# Changing a minibinder against a DUF4232 domain-containing protein

The target is a DUF4232 domain-containing protein from Pseudonocardiaceae.

Target sequence: MSRTTTALVATAAILAAGGAAGASASAGASPEPVAAAASVPTCRSAGLDIAFGEVQGTAGTTYREIALVNRGLRPCALRGFPGVSYVDQQGDQVGPAAERVGGPGEVLVLPRGGTATADVGFVRVGNFDPEVCHPVPVWGVRVFPPDGTEPLYLPLDGEHGCADARVGSHLTVASVRS

Starting binder sequence: MEIRNFKTQEELFKFLMRFHNKYFAPDGGKEEERELKEIFREVTRNGPKGFERLFKKSRVYRRYKRRFGKR

Modelled complex:
Amino acid sequence: MSRTTTALVATAAILAAGGAAGASASAGASPEPVAAAASVPTCRSAGLDIAFGEVQGTAGTTYREIALVNRGLRPCALRGFPGVSYVDQQGDQVGPAAERVGGPGEVLVLPRGGTATADVGFVRVGNFDPEVCHPVPVWGVRVFPPDGTEPLYLPLDGEHGCADARVGSHLTVASVRS
Amino acid sequence: MEIRNFKTQEELFKFLMRFHNKYFAPDGGKEEERELKEIFREVTRNGPKGFERLFKKSRVYRRYKRRFGKR
Repeated sequence: MSRTTTALVATAAILAAGGAAGASASAGASPEPVAAAASVPTCRSAGLDIAFGEVQGTAGTTYREIALVNRGLRPCALRGFPGVSYVDQQGDQVGPAAERVGGPGEVLVLPRGGTATADVGFVRVGNFDPEVCHPVPVWGVRVFPPDGTEPLYLPLDGEHGCADARVGSHLTVASVRS
Repeated sequence: MEIRNFKTQEELFKFLMRFHNKYFAPDGGKEEERELKEIFREVTRNGPKGFERLFKKSRVYRRYKRRFGKR
């Protein structure tokens, strides 16, 4: 008689207490919620045309509007920032994507033929030390619509981008507006 | 390279870059680059269905044919 106790610690901190959720996810049982809260789909690249619009020069930056036009038959919605980056002659990205400026804006519902615009700032590569920028010619910009995963393209004539990201952003983009 | 209509704007853009790289960029090709970009803008404005016809009537296509056609 005498003890040797090996304490087994079973730490069952667990809680398989599943929440019994009898919650009813009676999921969307409302038969006609669609009529009352019809959601407008996001505009997709396949249903958009893209073009440059107004151009404005400042001392260090050229601003170009990018217009996205709903060419689909039904309304679609956009909100937020397009993705914008330079591409070179091989279609490879040059430098960082555009830095977002300002807030994300309002949801825009584009009827058939409706247009959203975003201002894109093109910082002149001459603002940078060329030994830091390493300027290279670009063929154009690659543009993703807000929340989009399919690119659209706009060619540029005679433009250069900084190949070296050490200069920071040399493109800016504002959110879409009407 | 096969000249045809493309289904997407992306495919057309990439085709025109590769076309320029192959046939004109080795000799500088600045004028041809500008002309290809104008074709891209025109096709994008009007839809991609007309690319082959528009391109085959272009000055840049005639230069391509003169340099590389029927060697």

All structures and shifts in binding described here are computed predictions, untested by experiment.

## 1. A25->H

The starting binder is the first reference, the design a candidate must beat. Its loop residue A25 only grazes target Q89. With histidine here, predicted affinity is lower, and the change is dropped. H25 finds no lasting partner and the binder shifts on the target, so the larger side chain may disturb the fit while adding nothing.

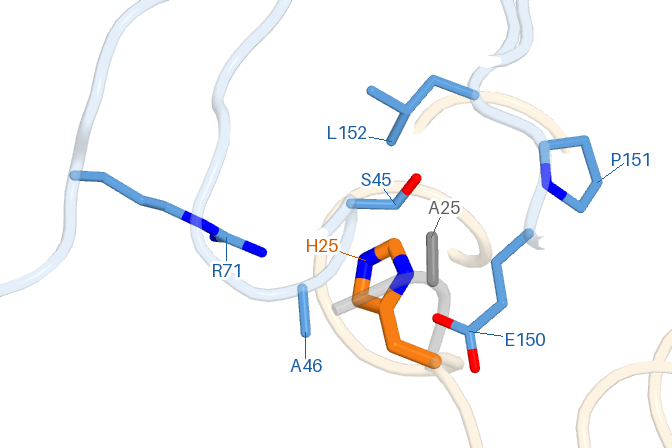
A25->H near target R71, E150, P151 and L152, with the old binder overlaid on the new pose, the old side chain gray, the new one orange and target residues blue. Dashes in these pictures mark polar contacts in a single prediction; the discussion ignores those that don't recur across predictions.

## 2. K37->V

Binder K37, in helix 2, lies against target W139, P155 and L156 and hydrogen-bonds to the backbones of W139 and L156. Valine is predicted to weaken binding greatly, so the reference stands. No reliable bound arrangement emerges, probably because valine has neither lysine's reach nor its hydrogen-bonding amino group.

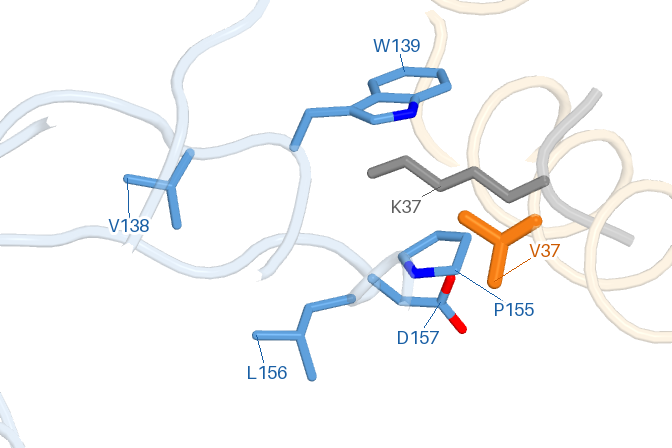
K37->V with target W139, P155 and L156.

## 3. L16->F

In helix 1, binder L16 makes only glancing contact with target W139. Predicted affinity is much lower with phenylalanine, and leucine stays. F16 has no stable target contact, and the binder docks differently. The contacts do not reveal why, though the rigid ring may upset the packing of the binder's helices.

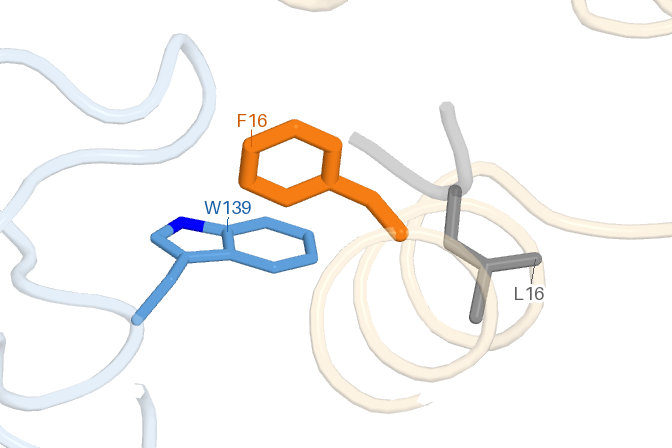
L16->F with target W139.

## 4. E10->I

Binder E10, in helix 1, rests on target P151 and Y153, close to the like charge of target E150. Isoleucine lowers predicted affinity and is not kept.

I10 touches the same proline and tyrosine, and binder E33 gains a hydrogen bond to target Q89. However, binder Q9, F13 and N21 lose their packing against target Y153, P155 and Q89, respectively. These losses may outweigh any relief from charge repulsion.

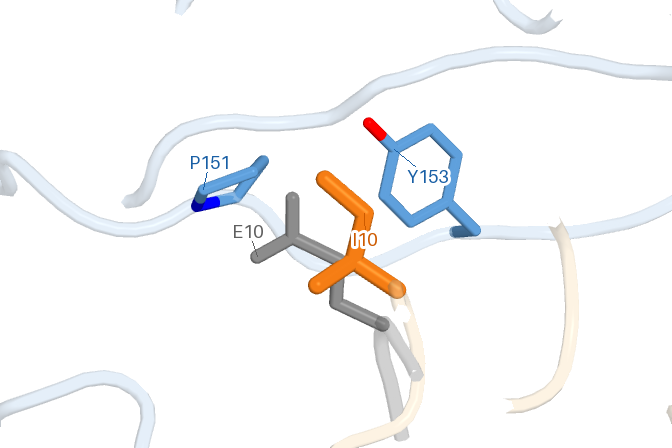
E10->I beside target P151 and Y153.

## 5. F40->R

The ring of binder F40, in helix 2, sits against target Y153 and P155. Arginine brings a large drop in predicted affinity, so phenylalanine remains. The candidate cannot be placed on the target with confidence. Tyrosine and proline offer largely nonpolar faces, which likely suit an aromatic ring much better than a flexible, charged group.

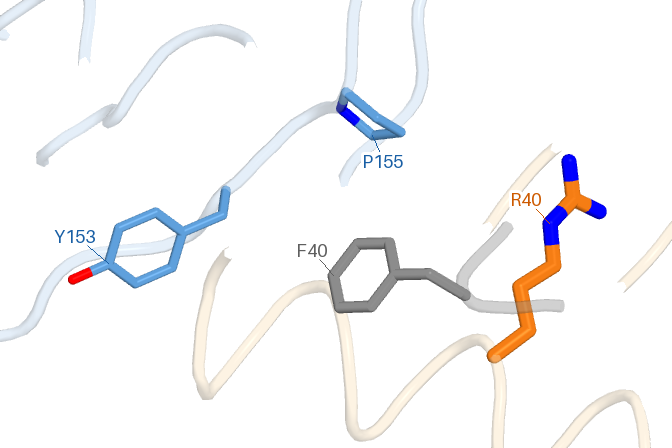
F40->R with target Y153 and P155.

## 6. E10->P

This candidate puts proline in place of binder E10, the helix 1 residue touching target P151 and Y153. The change is predicted to weaken binding and is set aside. The binder adopts another orientation, with P10 against target W139. Proline restricts the backbone and lacks an amide hydrogen, so it may alter how the start of the helix meets the target.

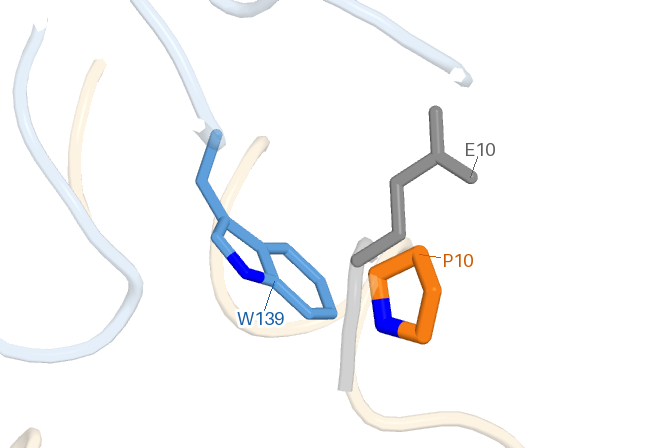
E10->P with target W139, the old binder superimposed on the new pose.

## 7. R41->Y

Binder R41, in helix 2, contacts target P155 and forms a salt bridge with target D157. Predicted affinity is higher with tyrosine, and this candidate becomes the reference.

Y41 gives up the salt bridge but still lies against target P155 and now hydrogen-bonds to its backbone. Binder M17 also gains contact with target Q90. A ring with a hydroxyl can supply both packing and a polar bond, plausibly worth more here than a charge pair that competes with water.

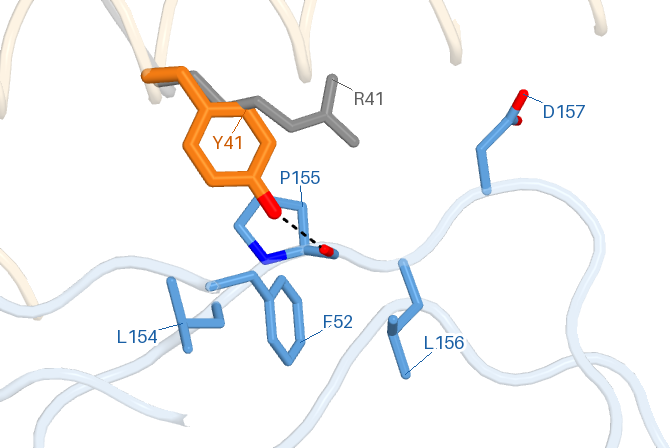
R41->Y among target F52, L154, P155 and D157.

## 8. E10->W

In the new reference, binder E10 still leans on target P151 and Y153. Tryptophan leaves predicted affinity about the same, so glutamate is retained.

The binder shifts, bringing W10 against target W139 and P155 and binder T44 against target I50. Meanwhile, binder F13 loses target P155, and binder M17 loses target Q90 and G91. The gains and losses appear to cancel.

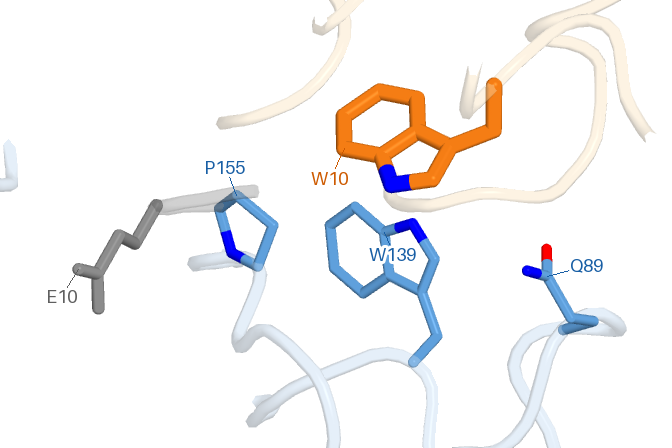
E10->W with target Q89, W139 and P155, the old binder overlaid on the new pose.

## 9. M17->Q

Binder M17, in helix 1, nestles among target Q89, Q90, G91 and W139. Glutamine is predicted to weaken binding sharply, and the reference is unchanged.

Q17 still touches target Q89 and W139 and adds hydrogen bonds to the backbones of target D88 and G91. Elsewhere, binder F13, N21 and K37 lose packing against target P155, Q89 and L156, respectively. The new bonds may not repay the cost of stripping water from an amide and loosening the surrounding interface.

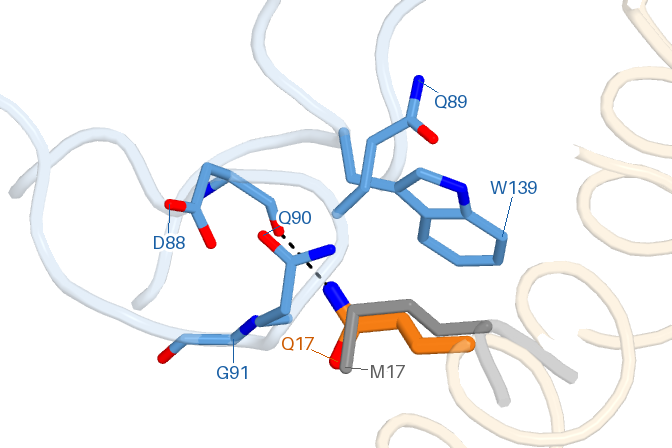
M17->Q with target D88, Q89, G91 and W139.

## 10. E33->Y

In helix 2, binder E33 lies alongside target W139. Predicted affinity falls steeply with tyrosine, and the change is discarded. No dependable model of the complex results, leaving the cause uncertain. The ring may be too bulky for this spot, even with an aromatic partner nearby.

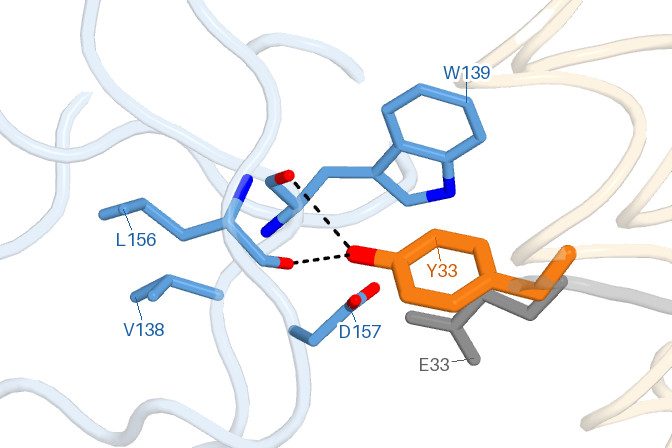
E33->Y with target V138, W139, L156 and D157.

## 11. K37->F

Phenylalanine replaces binder K37, which spans target W139, P155 and L156 and bonds to the backbone there. Predicted affinity is far lower, so lysine stays. F37 keeps contact with target W139 and P155 but loses L156 and the backbone hydrogen bonds. This suggests that nonpolar packing alone cannot stand in for lysine's polar tip.

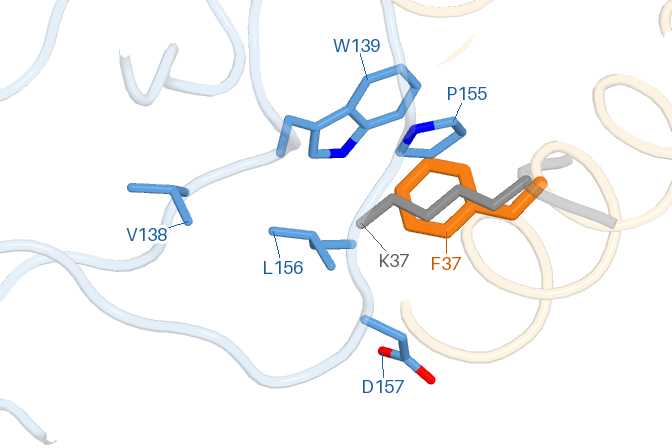
K37->F beside target W139, P155 and L156.

## 12. M17->Y

Binder M17 bridges target W139 and the target stretch from Q89 to G91. Tyrosine is predicted to weaken binding and is not carried forward. Y17 covers the same stretch and hydrogen-bonds to the backbone of target Q90, but no longer touches W139. A rigid ring seems less able than flexible methionine to fit both surfaces at once.

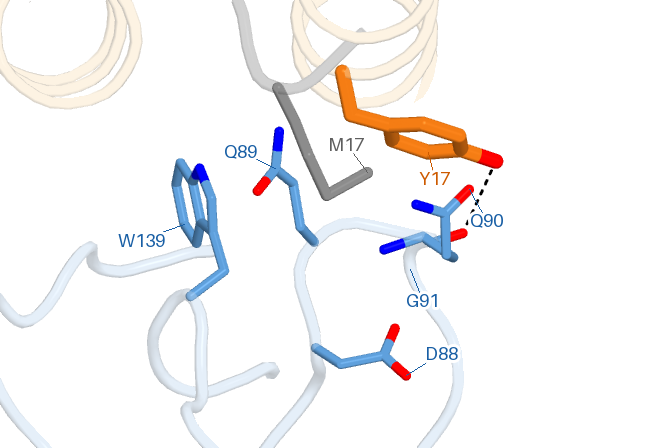
M17->Y with target Q89, Q90, G91 and W139.

## 13. K37->L

Here leucine takes the place of binder K37, the hydrogen-bond donor to the backbones of target W139 and L156. The result is a large loss of predicted affinity, and the reference holds. The binder has no well-defined placement on the target. Leucine can mimic part of lysine's hydrocarbon stem, so the missing amino group is again a likely cause.

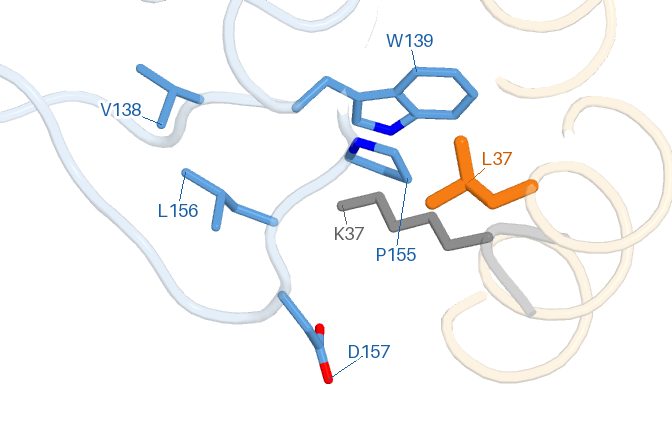
K37->L near target W139, P155 and L156.

## 14. M17->F

This change swaps binder M17, which contacts target Q89, Q90, G91 and W139, for phenylalanine. Binding is predicted to be much weaker, and methionine remains.

F17 reaches only target Q89 and Q90. Binder F40 gains target W139, but binder F13 loses target P155, and binder N21 loses both its packing and its hydrogen bond with target Q89. The ring probably fits poorly, and tyrosine's hydrogen bond may explain why that similar side chain costs less.

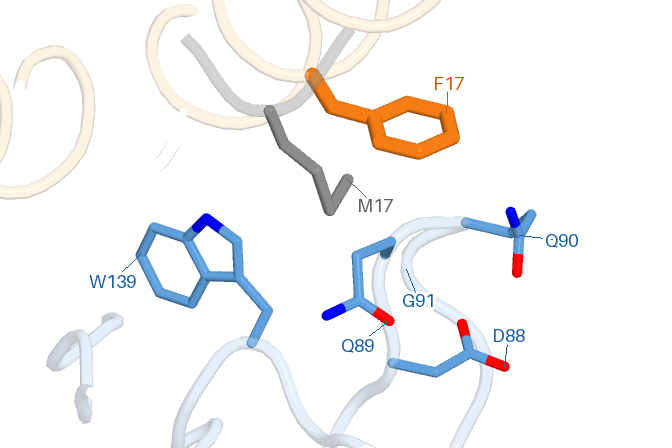
M17->F among target Q89, Q90, G91 and W139.

## 15. H20->W

Binder H20, in helix 1, hydrogen-bonds to target Q89 and touches target W139. Tryptophan is predicted to strengthen binding, and the candidate, which also carries Y41, becomes the reference.

W20 trades those contacts for packing against target Q89. Binder N21 gains a hydrogen bond to target Q90, binder F40 meets target W139, and binder F13 exchanges target P155 for G91. Binder M17 lets go of target Q90 and G91. The benefit may come from the broad ring covering Q89, from the resettling of its neighbors, or from both.

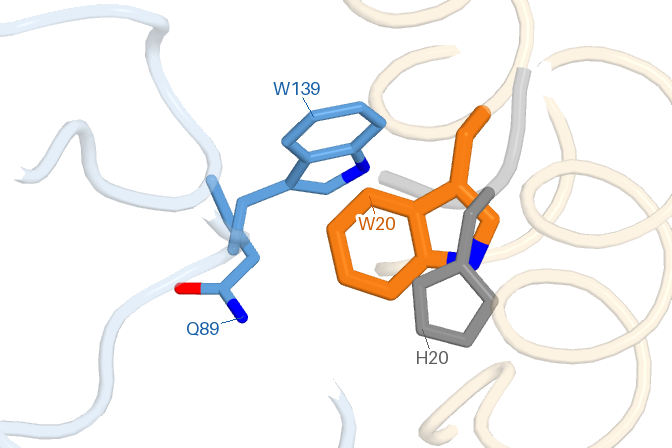
H20->W with target Q89 and W139.

## 16. K37->V

Valine is now tried with binder W20 and Y41 in place. In this reference, binder K37 rests on target W139 and P155 and bonds to the backbones of target W139 and L156. Predicted affinity is much lower, and the change is rejected.

V37 touches only target P155. Binder F13 and M17 revert to their earlier partners, while binder N21 and E33 lose hydrogen bonds to target Q90 and Q89, respectively. Gains elsewhere apparently cannot replace lysine's hold on the backbone.

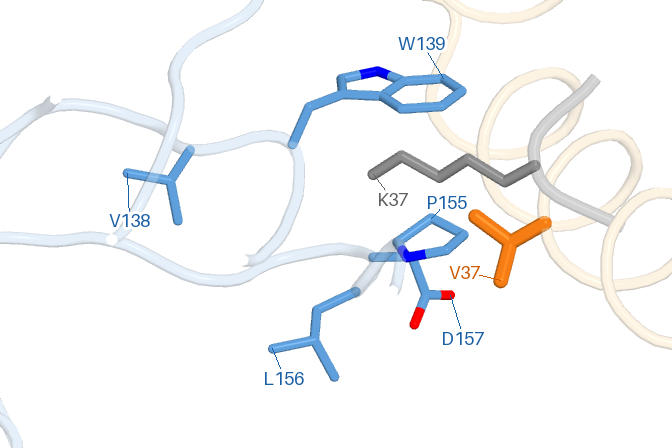
K37->V with target V138, W139, P155 and L156.

## The final design and what the target favors

The best design is candidate 15, carrying R41->Y/H20->W. Its predicted affinity is far higher than the starting binder's, and its interface is modelled with confidence.

Final sequence: MEIRNFKTQEELFKFLMRFWNKYFAPDGGKEEERELKEIFYEVTRNGPKGFERLFKKSRVYRRYKRRFGKR

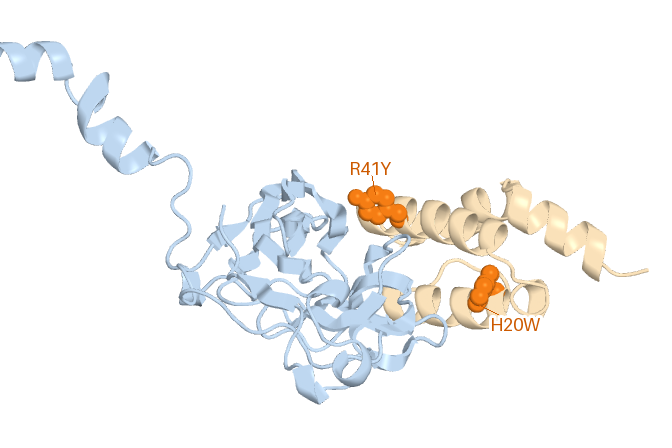
The final complex, with the target pale blue, the binder pale orange and the side chains changed by R41->Y/H20->W as orange spheres.

The predictions favor aromatic binder residues, F13 and F40, over target W139 and Y153, next to a lysine at binder position 37 that reaches the backbones of target W139 and L156. Tyrosine is preferred to arginine at binder position 41. In the final model it lies against target A51, F52, L154 and P155, with its hydrogen bond now going to the F52 backbone. Binder Q9 and T44, neither of them varied, add bonds to the backbones of target Y153 and I50.

Around target Q89, the models favor flexible, nonpolar methionine at binder position 17 and a broad tryptophan ring at 20, with binder N21 and E33 supplying hydrogen bonds.

They disfavor nonpolar replacements for binder K37, arginine at 40, glutamine or the tested rings at 17, and the bulkier residues tried at 16, 25 and 33. Nothing tried at binder position 10 improves on glutamate. Overall, the predictions favor adding aromatic packing at binder positions 20 and 41 while preserving the side chains that surround target W139.